The target is a Rieske domain-containing protein, or possibly one domain of it, and the binder is a 120-residue nanobody (VHH).

Target sequence: MNELEIDLGSLDDFTTFPTEVTLELTPYWLVRTSEGGFRLLMAICPHAGGEIRPLNDVLFCPLHFWTFDAETGICLNDSDECLVQRKVSVRDNHLYAAGSID

Starting nanobody: QLQLVESGGGLVQAGGSLRLSCTASGFPDLMGWFRQGPGKEREFVASIVVSDGSTYYADSVKGRFTISRDNAKNTLYLQMNSLKSEDTAVYYCAALRLLSGRPRAGIIYWGKGTRVTVSS

Predicted starting complex, target first:
Amino acid sequence: MNELEIDLGSLDDFTTFPTEVTLELTPYWLVRTSEGGFRLLMAICPHAGGEIRPLNDVLFCPLHFWTFDAETGICLNDSDECLVQRKVSVRDNHLYAAGSID
Amino acid sequence: QLQLVESGGGLVQAGGSLRLSCTASGFPDLMGWFRQGPGKEREFVASIVVSDGSTYYADSVKGRFTISRDNAKNTLYLQMNSLKSEDTAVYYCAALRLLSGRPRAGIIYWGKGTRVTVSS
């Protein structure tokens, strides 16, 4: 079974980061990595399902004040949990999201 | 350490208004209000990002409650209007402080709470 990639559009159209992207009715934050790449971090908190929002240079869930690194999705509070994520690749000046998570 | 001192709780009739205050002894990155009603778990009410003033509300309080902050006094407020019996709870001030480092650490601080009782 082939895994389909999803064309997010031209890289030139993504001027601010993080920026919200909805894939298959699921919200994500499109982020830049320090290596110059990109990643989608699911905007749903793994703790209790709250909506993930920006907080300065990190992300947070208002329901219990869990915070997450805006590059890696790793919880910055006392938890081993991580935001669900999709890989993003760049081809022909377009961004493509992987069809599978993590 | 960061200390939070709430005030302004009390008894109020349904449909009435009440204003809660919370004074912080430090400089948090995020502040907010949570509440715990009888027989319920503590739940989110509202939050404010200190740096840019962005606010977020639980659906149950949108349009009735307003969170705000006086930066000069380092004081967080919750204006509660159109109060209902289901708003009866102990209200807790909360703050998040992001410590420097790689990775950063997020530390959550809680006040002792202030009781709000909404009577019919």

The site combines strand residues of the target, including R53, L55, V58, F60, F65 and T67, with loop residues such as N56, P62, L63, H64, L76 and N77. Numbering runs sequentially along each chain and follows no antibody scheme. All structures and binding outcomes here come from computation, not from experiment.

In the starting model, binder L30, F34, S47, A94 and I108 gather around target F65, while binder L30, V49 and L98 cover target L55. Binder S51 hydrogen-bonds to target N56, and binder R104 forms a salt bridge with target D57. Each mutant carries one change to the binder and is compared with the parent, meaning the best design so far. A change is carried forward only if it improves on that parent.

With L96→F, the modelled interface deteriorates sharply. The leucine rests on target T67, and the phenylalanine reaches F65 as well. Some packing is gained elsewhere, but binder V49 leaves target L55, and two hydrogen bonds disappear: binder S51 to target N56, and the backbone bond from binder G106 to target L76. The larger ring may fit only by displacing its neighbours.

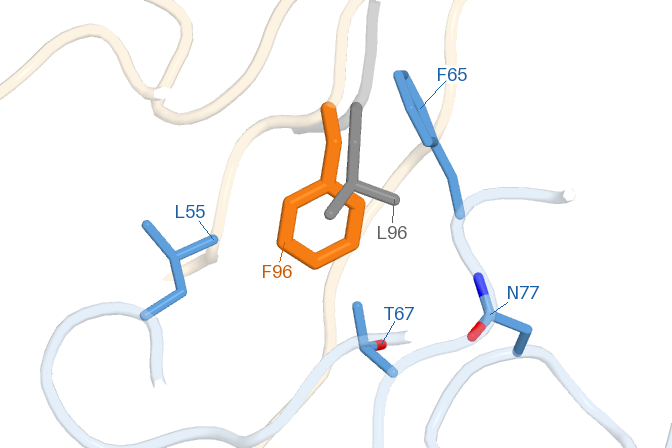
L96→F near target L55, F65, T67 and N77, with the old side chain in gray, the new one in orange and target residues in blue. In every panel, a dashed line is a polar contact in that particular model; the discussion ignores those that don't recur across predictions.

A95→Y makes the modelled interface deteriorate greatly. Alanine and tyrosine both only graze target F65, so the added ring supplies little direct contact. Binder V49 and L96 gain packing, while binder L30 loses target L55 and binder A94 loses target F65, suggesting an indirect disturbance of the binding surface.

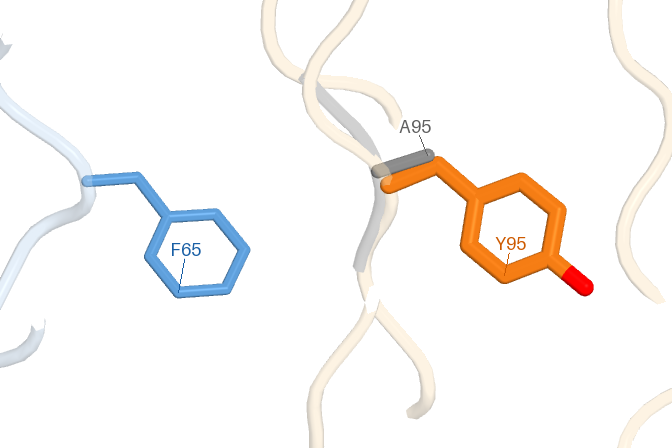
A95→Y beside target F65.

In the L30→R mutant, the modelled interface deteriorates severely. The parent's leucine lies against target L55, F60 and F65, whereas the mutant cannot be placed reliably on the target. A long, charged side chain is probably a poor match for three nonpolar partners.

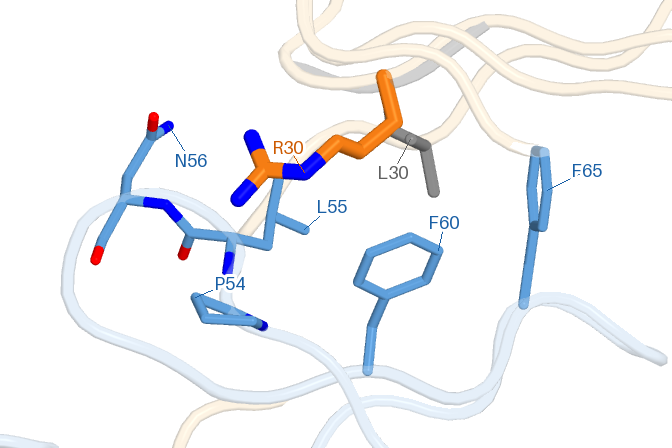
L30→R laid onto the parent's pose, with target L55, F60 and F65.

The modelled interface deteriorates with A94→S. The alanine methyl group sits against target F65, but serine hardly meets it. Although the two residues are close in size, a hydroxyl is costly to remove from water and probably suits this aromatic surface less well.

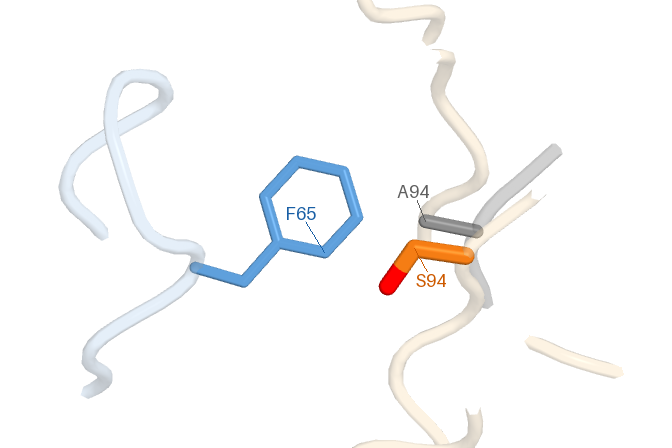
A94→S next to target F65.

After A105→S, the modelled interface deteriorates. Both side chains make only glancing contact with target L76, and the contacts do not explain the difference.

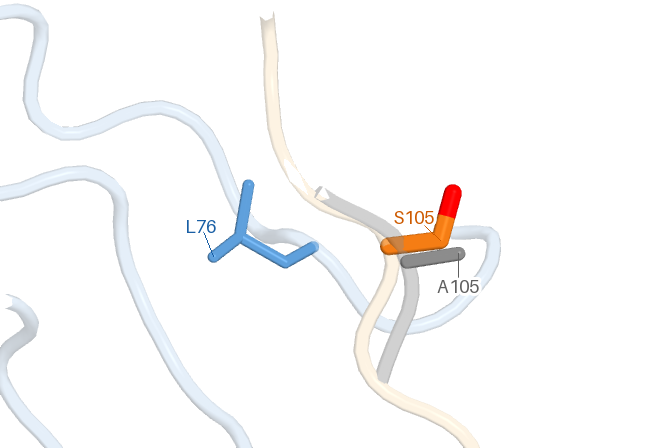
A105→S alongside target L76.

G32→Y causes the modelled interface to deteriorate steeply. Glycine lies just within reach of target F65, and with tyrosine no dependable binding arrangement emerges. There may be no room for a large ring where the parent has no side chain at all.

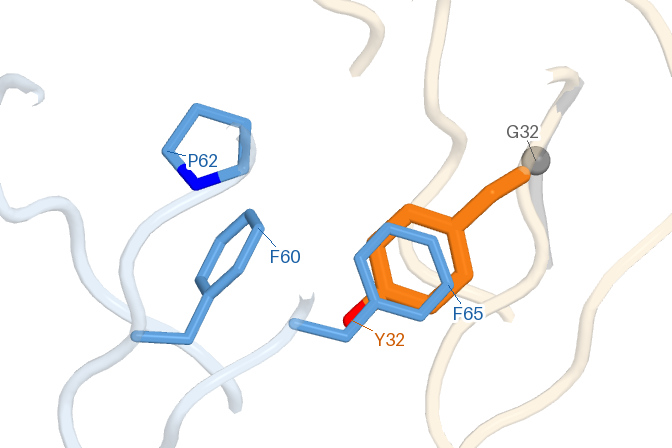
G32→Y superimposed on the parent's pose, with target F60, P62 and F65.

With Y56→M, the modelled interface improves. Tyrosine contacts target R53 and F60; methionine keeps both and adds E51 and P62. Its flexible, largely nonpolar chain plausibly follows this surface more closely than a rigid ring can. Elsewhere, binder D29 gains a hydrogen bond to target N56, binder V49 reaches target F60, and binder L96 shifts from target T67 to F65. Binder F34 gives up target H64, and the backbone bond between binder G106 and target L76 is lost, so that bond appears dispensable. This mutant becomes the parent.

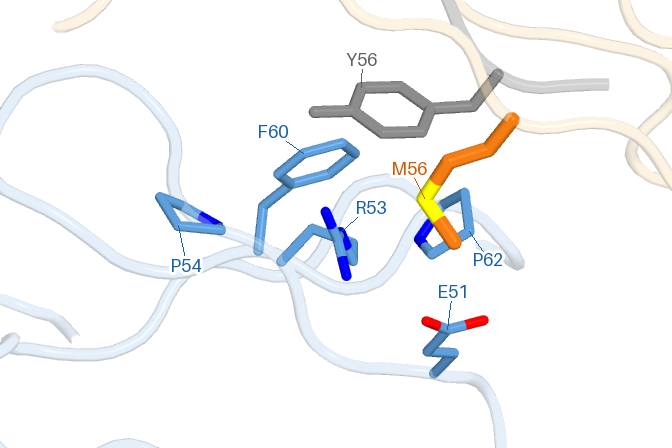
Y56→M among target E51, R53, F60 and P62.

When R104→S is made in the new parent, the modelled interface deteriorates. Arginine lies along target D57 and V58 and pairs its positive charge with D57. Serine merely brushes target V58 and L76. A new contact between binder P103 and target L76 apparently does not make up for the lost salt bridge and packing.

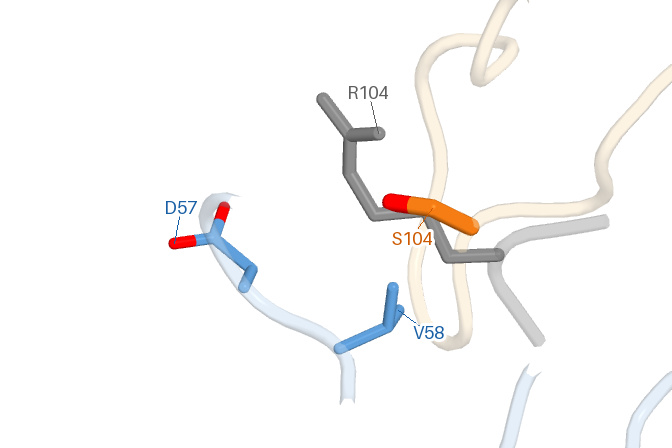
R104→S near target D57 and V58.

The change L96→N makes the modelled interface deteriorate sharply. Leucine's packing against target F65 gives way to hydrogen bonds with the F65 backbone and target N77, and binder G106 and I108 also engage N77. However, binder D29 loses its bond to target N56, and binder M56 loses target E51. New hydrogen bonds largely replace bonds to water, which may be why they fail to repay the loss of nonpolar contact.

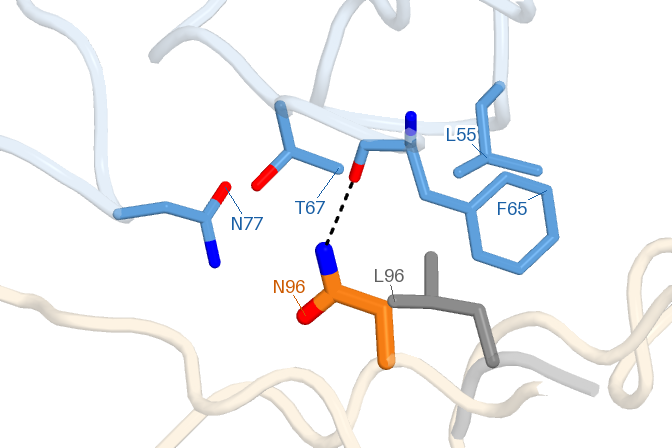
L96→N with target L55, F65, T67 and N77.

For R104→N, the modelled interface deteriorates greatly. Asparagine still touches target V58 and hydrogen-bonds to D57, but it cannot form a salt bridge. Binder L98 gains target N56, while binder S51, M56 and A94 lose their contacts with target N56, E51 and F65, respectively. A neutral hydrogen bond seems an inadequate substitute for the charge pair, though these wider losses may also contribute.

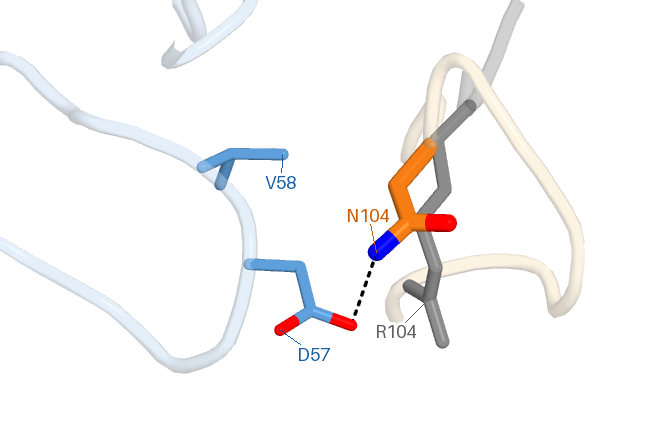
R104→N beside target D57 and V58.

The modelled interface deteriorates severely with A94→L. Alanine fits against target F65, whereas the leucine mutant yields no trustworthy model of the complex. Taken with the serine result, this suggests that the position needs a side chain that is both small and nonpolar.

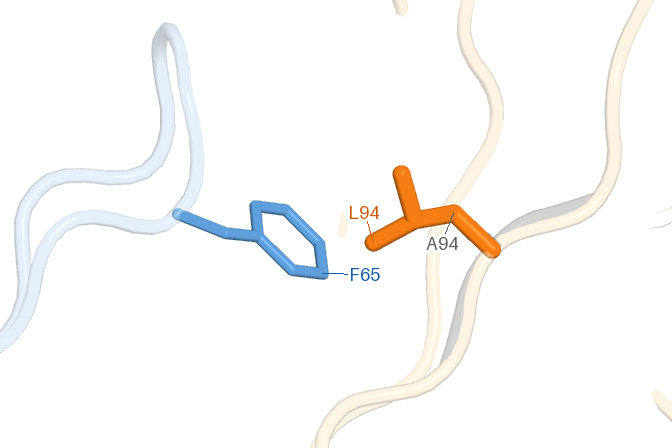
A94→L laid onto the parent's pose, next to target F65.

In the S47→V mutant, the modelled interface deteriorates. Serine contacts target F65, and valine touches both F60 and F65. The contacts leave this result unexplained, but it shows that extra hydrophobic contact does not guarantee a better prediction.

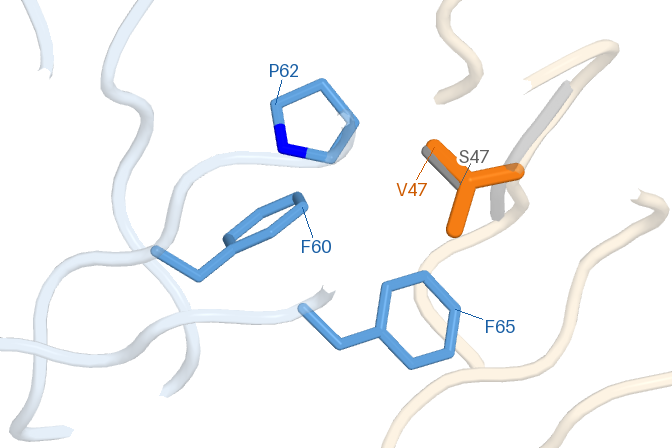
S47→V near target F60, P62 and F65.

L30→M leads the modelled interface to deteriorate steeply. Leucine spans target L55, F60 and F65, but with methionine the binder's placement is uncertain. Since methionine is also nonpolar, hydrophobicity alone appears insufficient here, and leucine's branched shape may matter.

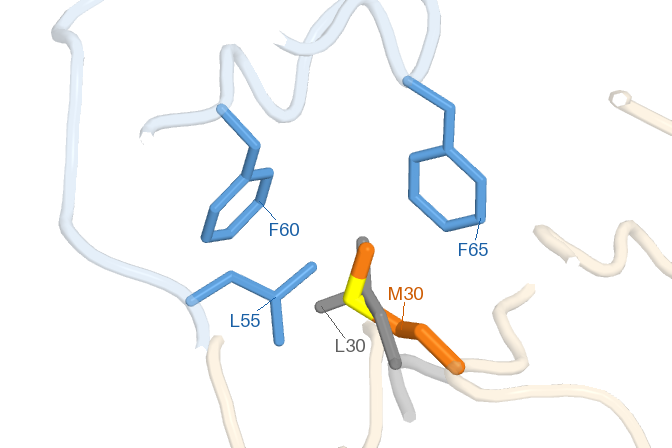
L30→M overlaid on the parent's pose, with target L55, F60 and F65.

With L96→S, the modelled interface deteriorates greatly. Serine scarcely reaches target F65, on which the leucine rests. Contacts form elsewhere with target R53, F60 and H64, but binder L30 loses target L55, binder F44 loses target P62, and binder S51 loses its bond to target N56. Aromatic, amide and small polar replacements all fare much worse at position 96, pointing to a preference for a medium-sized aliphatic side chain.

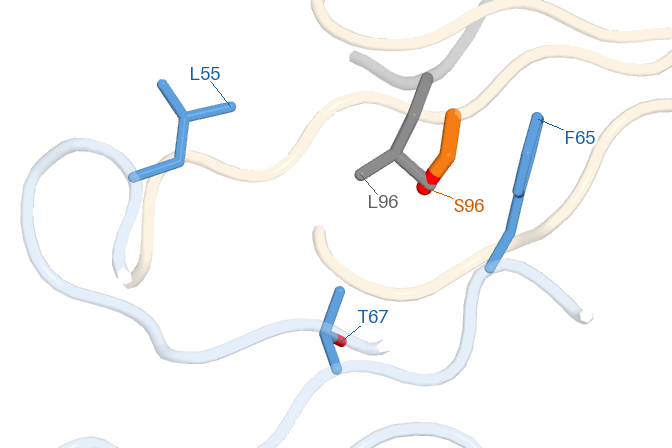
L96→S among target L55, F65 and T67.

Following L98→S, the modelled interface deteriorates sharply. The parent's leucine covers target L55 and V58, and the mutant has no reliable docked position. Serine is probably too short and too polar to cover this aliphatic patch.

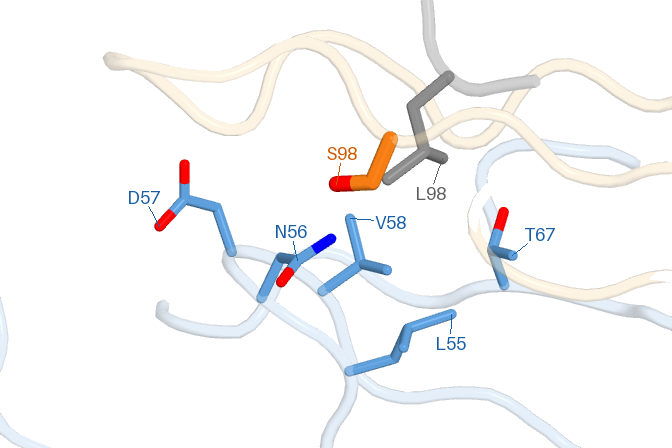
L98→S laid onto the parent's pose, with target L55, N56, D57 and V58.

The modelled interface deteriorates severely with L30→I. Leucine's fit against target L55, F60 and F65 gives way to a complex too uncertain to interpret. Isoleucine has the same size but branches closer to the backbone. Together with the arginine and methionine results, this implies a close requirement for leucine's shape.

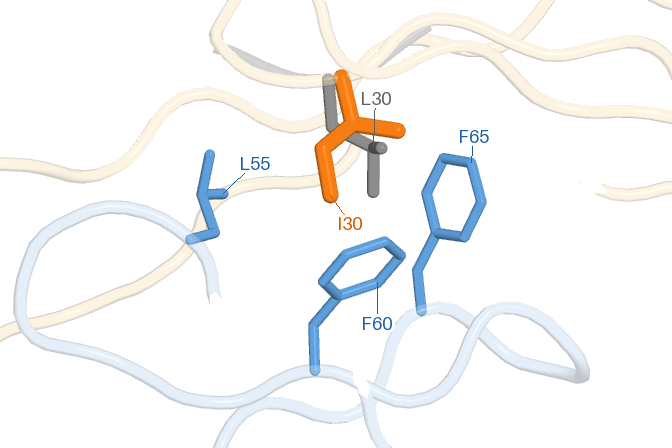
L30→I superimposed on the parent's pose, beside target L55, F60 and F65.

R104→Y makes the modelled interface deteriorate greatly. Tyrosine preserves the packing against target D57 and V58 but offers D57 a hydrogen bond in place of the salt bridge, and binder A94 loses target F65. All three replacements for arginine remove its charge and fare worse, so the charge pair is likely what matters.

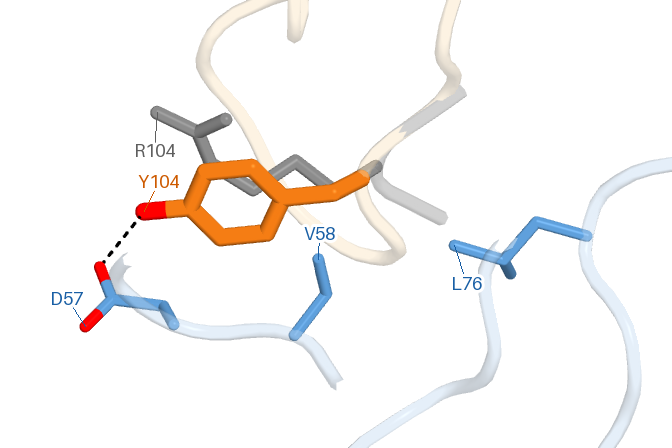
R104→Y near target D57, V58 and L76.

With P103→W, the modelled interface improves. Proline only skims target L76, whereas tryptophan lies across target D69, I74 and L76. The neighbouring binder R102 gains salt bridges with target D69 and E71, and binder L98 adds contact with target N56. The broad indole ring appears to extend the interface over this target loop, and removing proline may also free the backbone to reposition R102. The shares of packing and charge pairing cannot be separated. The change is kept.

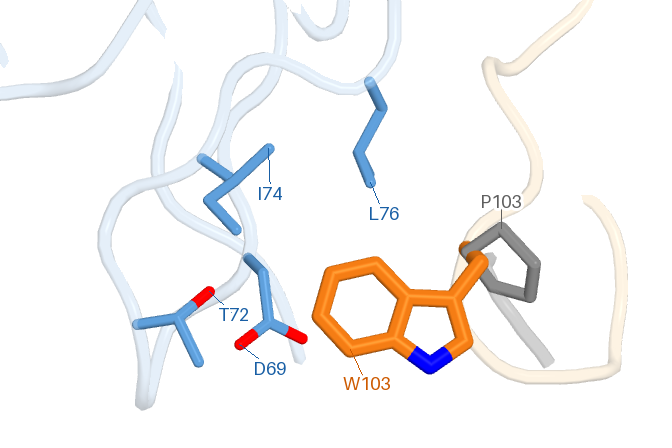
P103→W against target D69, T72, I74 and L76.

The best design overall carries Y56→M and P103→W. Its modelled interface improves on that of the starting nanobody and is predicted with confidence.

Final nanobody: QLQLVESGGGLVQAGGSLRLSCTASGFPDLMGWFRQGPGKEREFVASIVVSDGSTMYADSVKGRFTISRDNAKNTLYLQMNSLKSEDTAVYYCAALRLLSGRWRAGIIYWGKGTRVTVSS

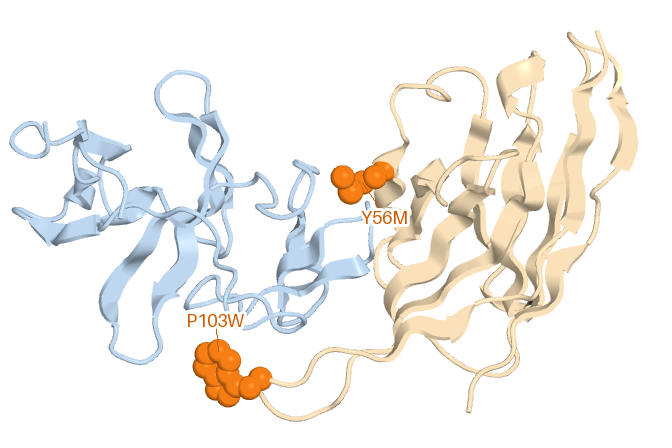
The whole final complex, with the target in pale blue, the binder in pale orange and the side chains from Y56→M and P103→W as orange spheres.

For this target, the predictions favor a closely fitted nonpolar surface over target L55, V58, F60 and F65. On the binder, that means leucine at positions 30, 96 and 98, a small nonpolar alanine at 94, and a flexible methionine at 56 reaching target E51, R53, F60 and P62. Binder F34, F44, V49 and I108 add packing, and binder D29 and S51 hydrogen-bond to target N56, although none of these is tested by substitution. Around this core, the models favor a broad aromatic side chain at binder 103 and positive charges facing the target's acidic residues: binder R104 pairs with target D57, and binder R102, itself not varied, with target D69 and E71.

The predictions disfavor polar replacements in the nonpolar core, added bulk at binder positions 32, 94, 95 and 96, and loss of the charge at 104. They also prefer binder S47 to valine and A105 to serine. Even conservative changes are costly at binder L30, where predicted binding appears to depend on shape as well as hydrophobicity.